# Shaping a nanobody against a spore coat protein

The target is a spore coat protein from the Paenibacillaceae, or possibly one domain of it. Its binding site is mostly helical and mixes hydrophobic, polar and charged side chains.

Target sequence: MQAMTNKELEYVIDSMSNEDLLMKTCAAAAAVSTHPAVKSCCEAMVHTHQANYNTLLQSLQQHQTIAPMN

Starting nanobody: EVQLVESGGGVVQPGGSLRLSCAASGFIPGIYVDYWYRQAAGIERELIAAILANGLTVYVDSVKGRFTISRDNSENTMYLQMNSLRAEDTGLYYCARRVFIARSLGGVKIVESWGQGTLVTVSS

Here is the predicted structure of the unmutated complex.
Amino acid sequence: MQAMTNKELEYVIDSMSNEDLLMKTCAAAAAVSTHPAVKSCCEAMVHTHQANYNTLLQSLQQHQTIAPMN
Amino acid sequence: EVQLVESGGGVVQPGGSLRLSCAASGFIPGIYVDYWYRQAAGIERELIAAILANGLTVYVDSVKGRFTISRDNSENTMYLQMNSLRAEDTGLYYCARRVFIARSLGGVKIVESWGQGTLVTVSS
């Protein structure tokens, strides 16, 4: 399936924005943490959310025409 | 609290252009996504364009290549440039903003704000 409905498009945008927020929240937690194990866990969560964001972006690009970023 | 006010609507002939503005006031810390929706008479309000926090733009097929969404963060204003307008573009155009906010106990809160709409009529 190549086409997205408008509701599916809204869901993907919403999900990408959730992951963007979570990446930033986890990065902030990592930066302020004084416990090495907690800091490492927060950094790992940043990478997980970034991967999820990139997966959603790839789905959007495969199923939708997107204006150039730059 | 975020408040949105649209302007720039009007009457234009087919093939013409209009530029809509959406001025935002107020501030909520968070991830912002800005949208344009339109509603023709008797039809459900539909998404036509979005601009994500990182500047990525998204369009529905019916407006691709004719409409351009942009945002000027220094003026806290979003725009919709509409070119090659057609009769089916007639409708009430709304801007919307979603702010994604971290909850203190985890999860995400979304605060959604809408403008009152600006009318675009494409008519000979």

All structures and binding effects here are model predictions, so experiments might show something different. Residues are numbered sequentially along each chain, and CDR1 to CDR3 are the nanobody's binding loops. Each candidate is made from the parent sequence, the best design so far, and its replacements carry forward only if it improves on that parent.

## CDR2 and its neighbouring loops

What happens when the binder has isoleucine in place of Leu56 (CDR2) and valine in place of Ile110 (CDR3)?

Result: Predicted stability is about the same. Residue 56 trades one hydrophobic target partner, Met69, for another, Leu57, while binder Lys64 picks up target Ile66. Neither side chain at 110 keeps steady contact.

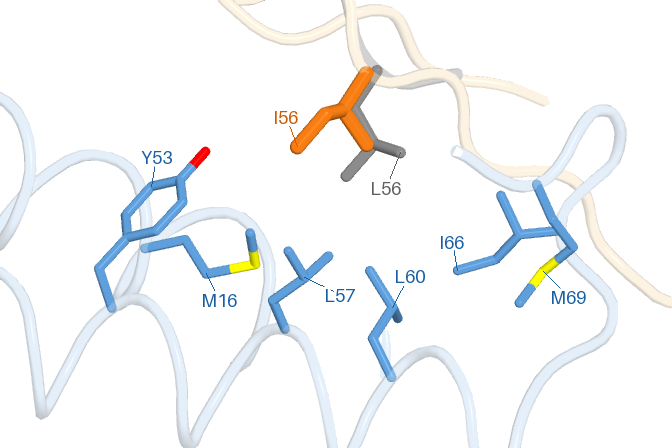
Isoleucine (orange) in place of Leu56 (gray), with target residues including Leu57 and Met69 in blue. Here and below, any dashes link polar atoms that lie close in one sampled model; the description keeps to bonds found in a majority of the models.

How does CDR1 fare with tyrosine in place of Val33?

Result: This replacement is predicted to destabilize the complex. Valine only grazes target Ile13 and Ser17, and with tyrosine the binder cannot be placed reliably. The ring may be too bulky for the space.

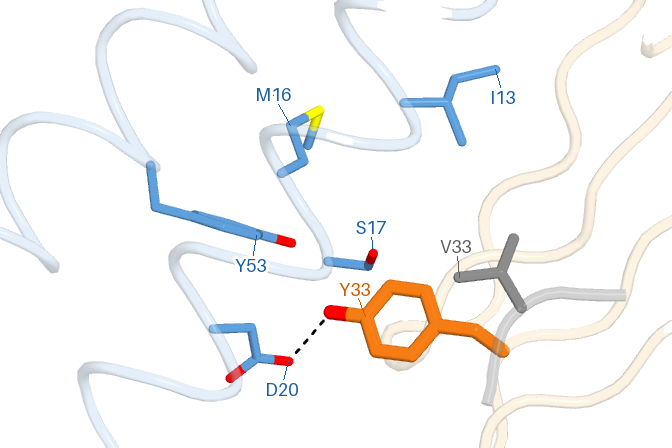
Tyrosine in place of Val33, with target Ile13, Met16 and Ser17.

What about leucine in place of Val58 (CDR2) and tyrosine in place of Phe100 (CDR3)?

Result: Little change in binding is expected. Residue 58 keeps target Ile13 and exchanges Leu9 for Leu60. The ring at 100 still lies against target Asp14, Ser17 and Asn18, adding a hydrogen bond to Asp14 that may merely replace one made with water.

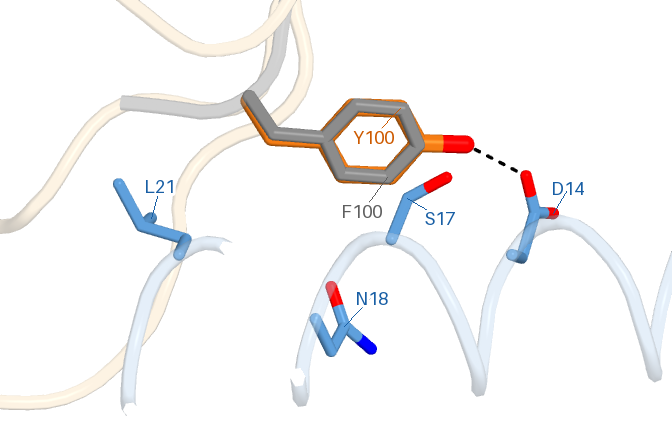
Tyrosine in place of Phe100, with target Asp14, Ser17 and Asn18.

What follows from methionine in place of Thr57 (CDR2) and lysine in place of Val108 (CDR3)?

Result: The complex is predicted to be about as stable. Residue 57 remains peripheral. Lysine keeps valine's contact with target Asn18 but loses the hydrophobic Leu21 and Leu22. The contacts do not explain why this is tolerated.

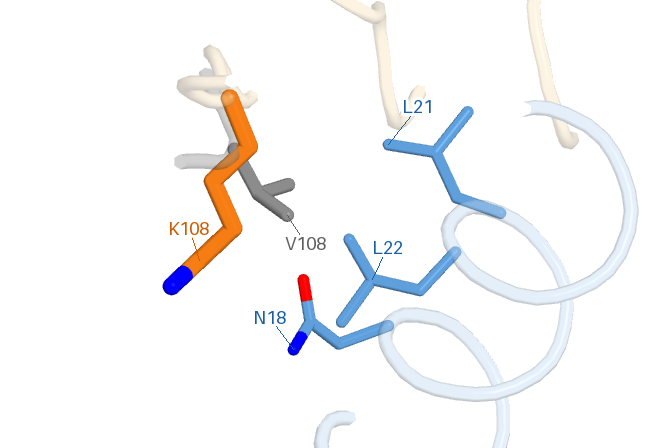
Lysine in place of Val108, with target Asn18, Leu21 and Leu22.

## Along the target helix from Ile13 to Lys24

How does the binder respond to glutamine in place of Val33 and histidine in place of Phe100?

Result: This candidate is expected to be a weaker binder. No dependable bound arrangement emerges. Glutamine could crowd target Ile13 and Ser17, or histidine could cover the helix less well than phenylalanine, but their effects cannot be separated.

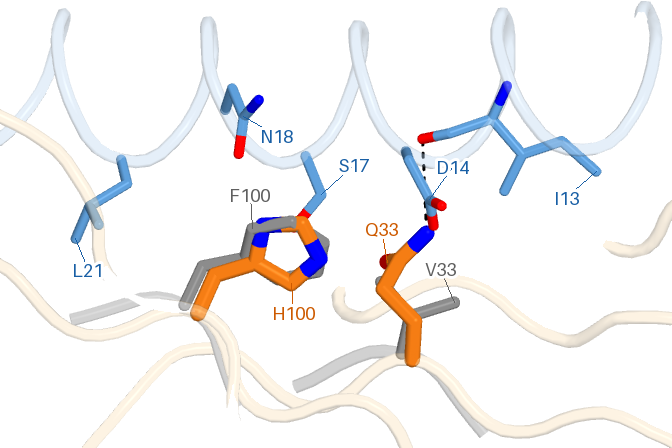
Glutamine in place of Val33 and histidine in place of Phe100, with target Ile13, Asp14 and Ser17.

And glutamine in place of Ile31 (CDR1), together with tyrosine in place of Val108?

Result: Predicted binding holds roughly level. Isoleucine's packing against target Asp20, Leu21 and Lys24 gives way to hydrogen bonds with the two charged residues, plausibly an even trade. Residue 108 retains only target Asn18, and binder Ala50 meets target Ile13.

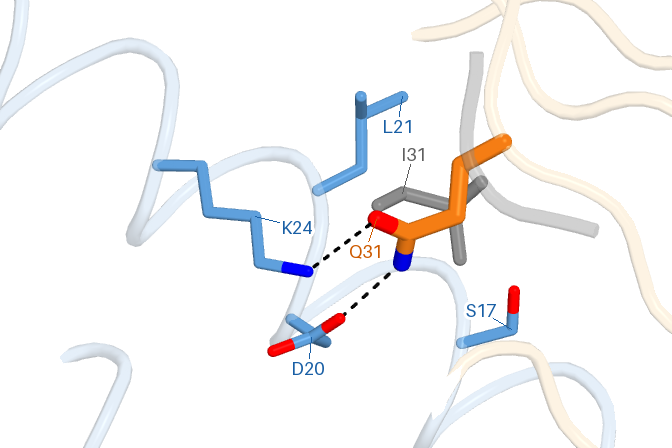
Glutamine in place of Ile31, with target Asp20, Leu21 and Lys24.

What comes of aspartate in place of Asn54 (CDR2) and lysine in place of Arg98 (CDR3)?

Result: The pair is predicted to stabilize the complex, and both enter the parent sequence. Residue 54 keeps its hydrogen bond to target Tyr53. Lysine preserves the salt bridge to target Asp14 and also packs against it. The slimmer cation may fit better, though neither replacement is tested alone.

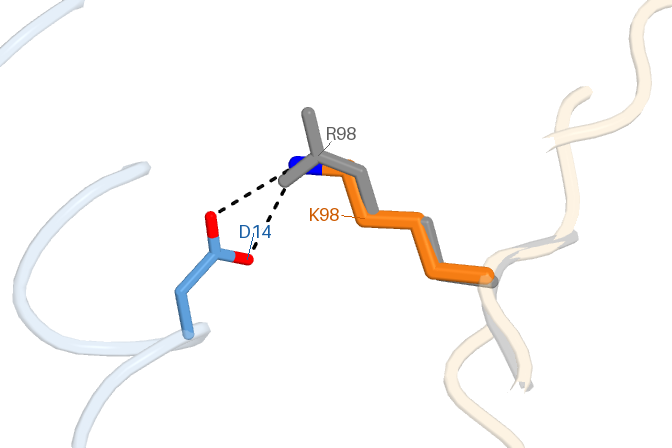
Lysine in place of Arg98, with target Asp14.

What does proline in place of Ala53 do in CDR2?

Result: It is expected to leave binding much as it is. Alanine brushes target Asp20, and proline adds only a glancing touch on Ser17, suggesting that this position contributes little.

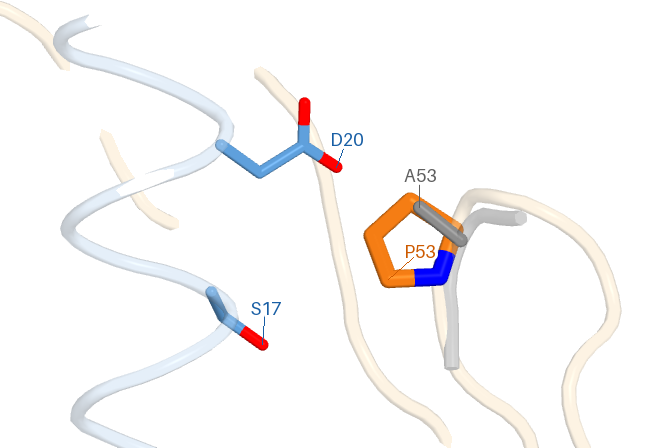
Proline in place of Ala53, with target Ser17 and Asp20.

## The middle of CDR3 and the CDR1 contacts

How does CDR3 fare with threonine in place of Gly106 and arginine in place of Gly107?

Result: A stronger binder is expected, and this candidate becomes the parent sequence. The glycines have no lasting contacts, and their successors merely skim target Leu22, with threonine also near Met45. However, binder Ala102 now rests on target Thr25, and binder Leu105 on Thr25 and Cys26. Removing flexible glycines may settle the loop so that neighbours can pack.

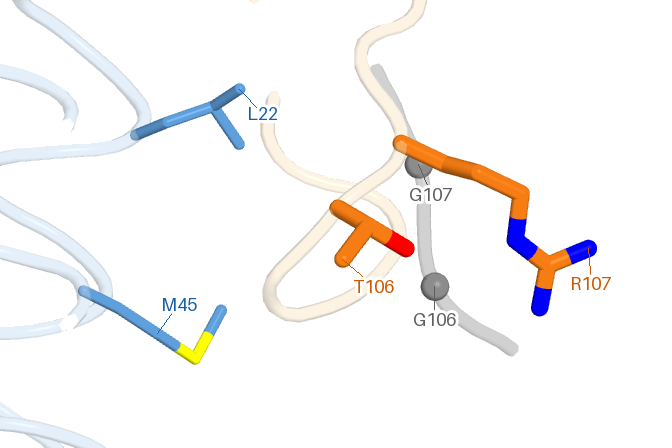
Threonine in place of Gly106 and arginine in place of Gly107, with the old binder laid onto the new pose beside target Leu22 and Met45.

What about aspartate in place of Val33, with leucine in place of Tyr59 (CDR2)?

Result: No clear shift in stability is predicted. Faint contacts become hydrogen bonds, from aspartate to target Ser17 and, through backbone, between residue 59 and target Gln64. The cost of partly burying a charge may offset them.

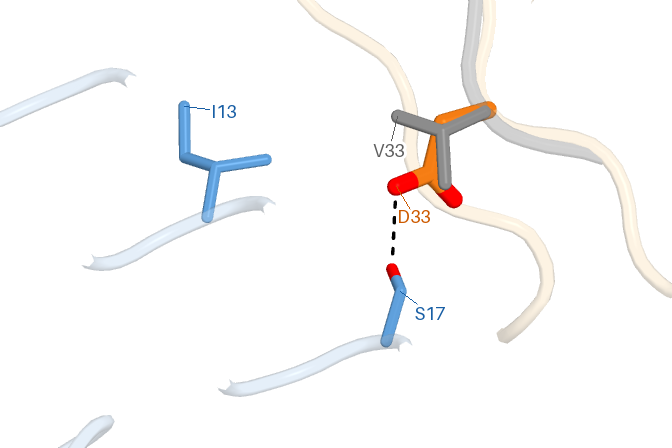
Aspartate in place of Val33, with target Ile13 and Ser17.

What is the effect of tryptophan in place of the binder's Ile31?

Result: Tryptophan is predicted to destabilize the complex. It keeps target Asp20 and Leu21 and shifts from Ser17 to Lys24. Elsewhere, binder Ala50 and Lys98 gain contacts, while binder Asp54 approaches the similarly charged target Asp20. These mixed changes do not settle the cause, though the large ring may fit poorly.

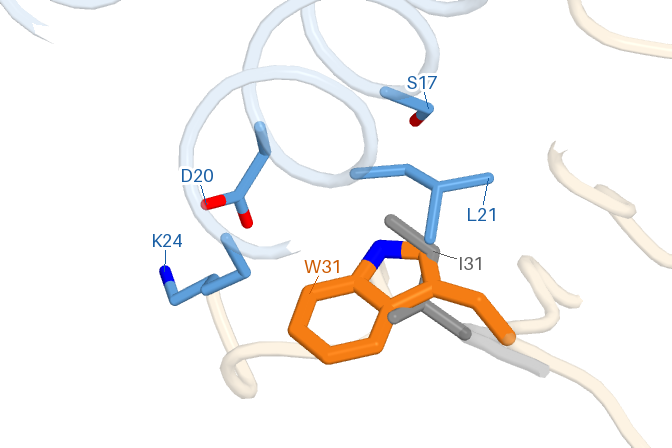
Tryptophan in place of Ile31, with target Ser17, Asp20, Leu21 and Lys24.

## CDR2 and the target's C-terminal region

How does the binder do with tyrosine in place of Val58 and leucine in place of Ile101 (CDR3)?

Result: It is expected to be a weaker binder. Tyrosine reaches target His63 and Gln64 but gives up Ile13, and binder framework residue Leu47 loses its packing on target Leu9 and Glu10. Residue 101 stays marginal, so the ring may be prying this patch apart.

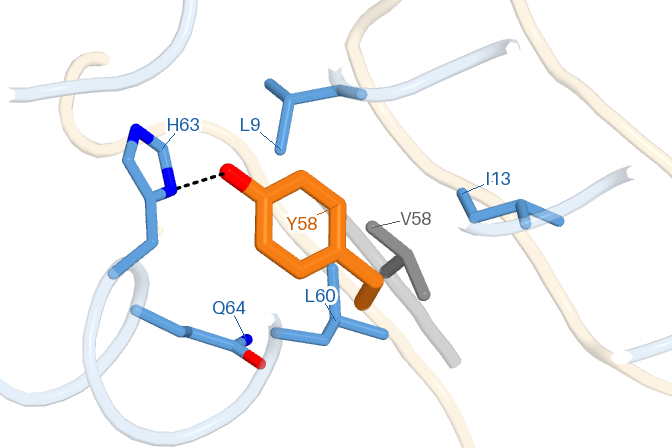
Tyrosine in place of Val58, with target Leu9, Ile13, His63 and Gln64.

What happens with asparagine in place of Asp54 and glycine in place of Thr106, as in the starting nanobody?

Result: Together they are predicted to destabilize the complex. The hydrogen bond to target Tyr53 survives, but binder Ala102 and Leu105 lose their packing around target Thr25 and Cys26. This fits the idea that glycine loosens CDR3.

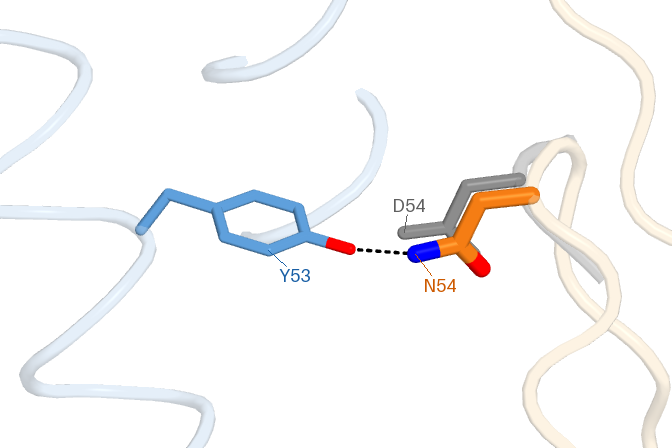
Asparagine in place of Asp54, with target Tyr53.

## CDR1 and the target helix

How does threonine in place of Val33 affect the binder?

Result: It is predicted to stabilize the complex and joins the parent sequence. Threonine turns a light touch on target Ser17 into a hydrogen bond, probably benefiting from being valine-sized and uncharged. Binder Ala50 gains target Ile13, binder Lys98 forms a salt bridge to target Glu10, and binder Asp54 nears target Asp20. Those shifts also accompany tryptophan at 31, so the hydrogen bond is the likelier explanation.

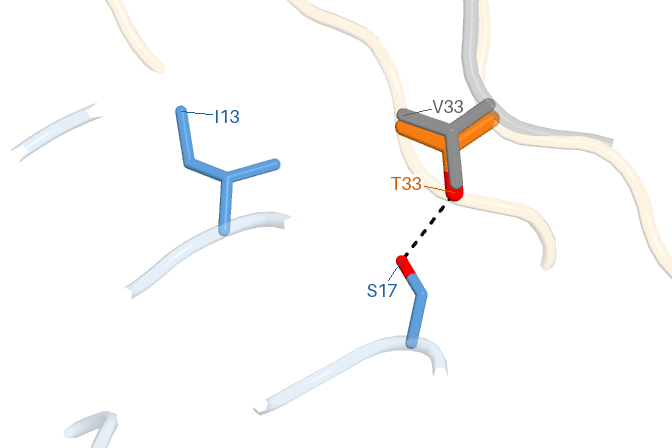
Threonine in place of Val33, with target Ile13 and Ser17.

What if the binder has leucine in place of Ile31 and asparagine in place of Asp54?

Result: Comparable binding is expected. Leucine keeps target Asp20 and Leu21 and adds Ser17. Asparagine still bonds to target Tyr53 and removes the negative charge beside Asp20. Aspartate therefore seems dispensable at 54.

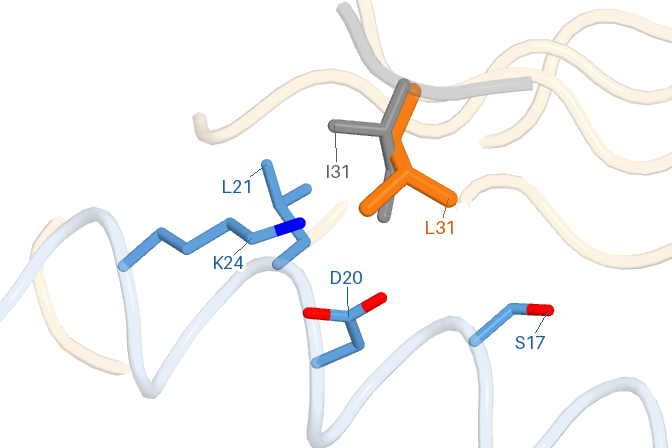
Leucine in place of Ile31, with target Ser17, Asp20 and Leu21.

What about tryptophan in place of Tyr35 (CDR1) and alanine in place of Ser104 (CDR3)?

Result: The prediction is a weaker binder. Tryptophan spreads over target Glu10, Ile13 and Asp14 but lacks tyrosine's hydrogen bond to Asp14. Binder Leu47 loses contacts with target Asn6 and Glu10, and binder Lys98 loses its Glu10 salt bridge. Residue 104 keeps the same faint contacts, so the larger ring is the more plausible cause.

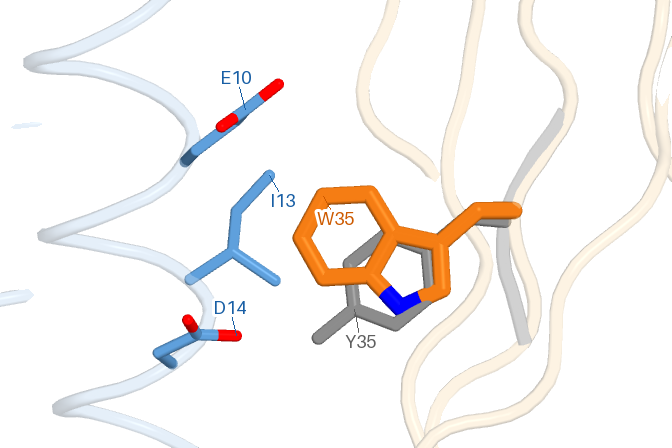
Tryptophan in place of Tyr35, with target Glu10, Ile13 and Asp14.

## The whole interface

The best design carries Thr33, Asp54, Lys98, Thr106 and Arg107, and is expected to be a far stronger binder than the starting nanobody.

Final sequence: EVQLVESGGGVVQPGGSLRLSCAASGFIPGIYTDYWYRQAAGIERELIAAILADGLTVYVDSVKGRFTISRDNSENTMYLQMNSLRAEDTGLYYCARKVFIARSLTRVKIVESWGQGTLVTVSS

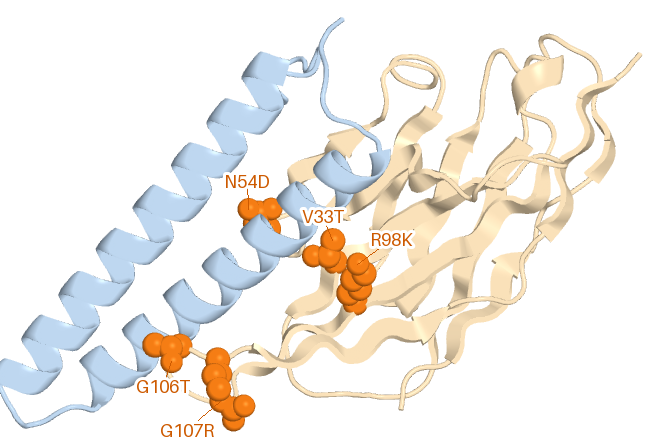
The final complex, with the target pale blue, the binder pale orange and side chains that differ from the start as orange spheres.

The predictions favor hydrophobic side chains at binder positions 47, 50, 52, 56 and 58, covering target Leu9, Ile13, Met16, Leu57 and Leu60. The target's acidic Glu10 and Asp14 suit a positive charge at binder position 98 and hydrogen bonds from binder Tyr35 and Tyr37. Target Ser17 is best served by a small, neutral hydrogen-bonding residue at binder position 33, while target Tyr53 pairs with either aspartate or asparagine at binder position 54.

Farther along the helix, the predictions favor a medium-sized side chain at binder position 31, phenylalanine or tyrosine at 100, and threonine and arginine at 106 and 107, which appear to help binder Ala102 and Leu105 lie against target Thr25. They argue against bulky rings at binder positions 31 and 33 and, less certainly because these come from paired replacements, tyrosine at 58, tryptophan at 35 and glycine at 106.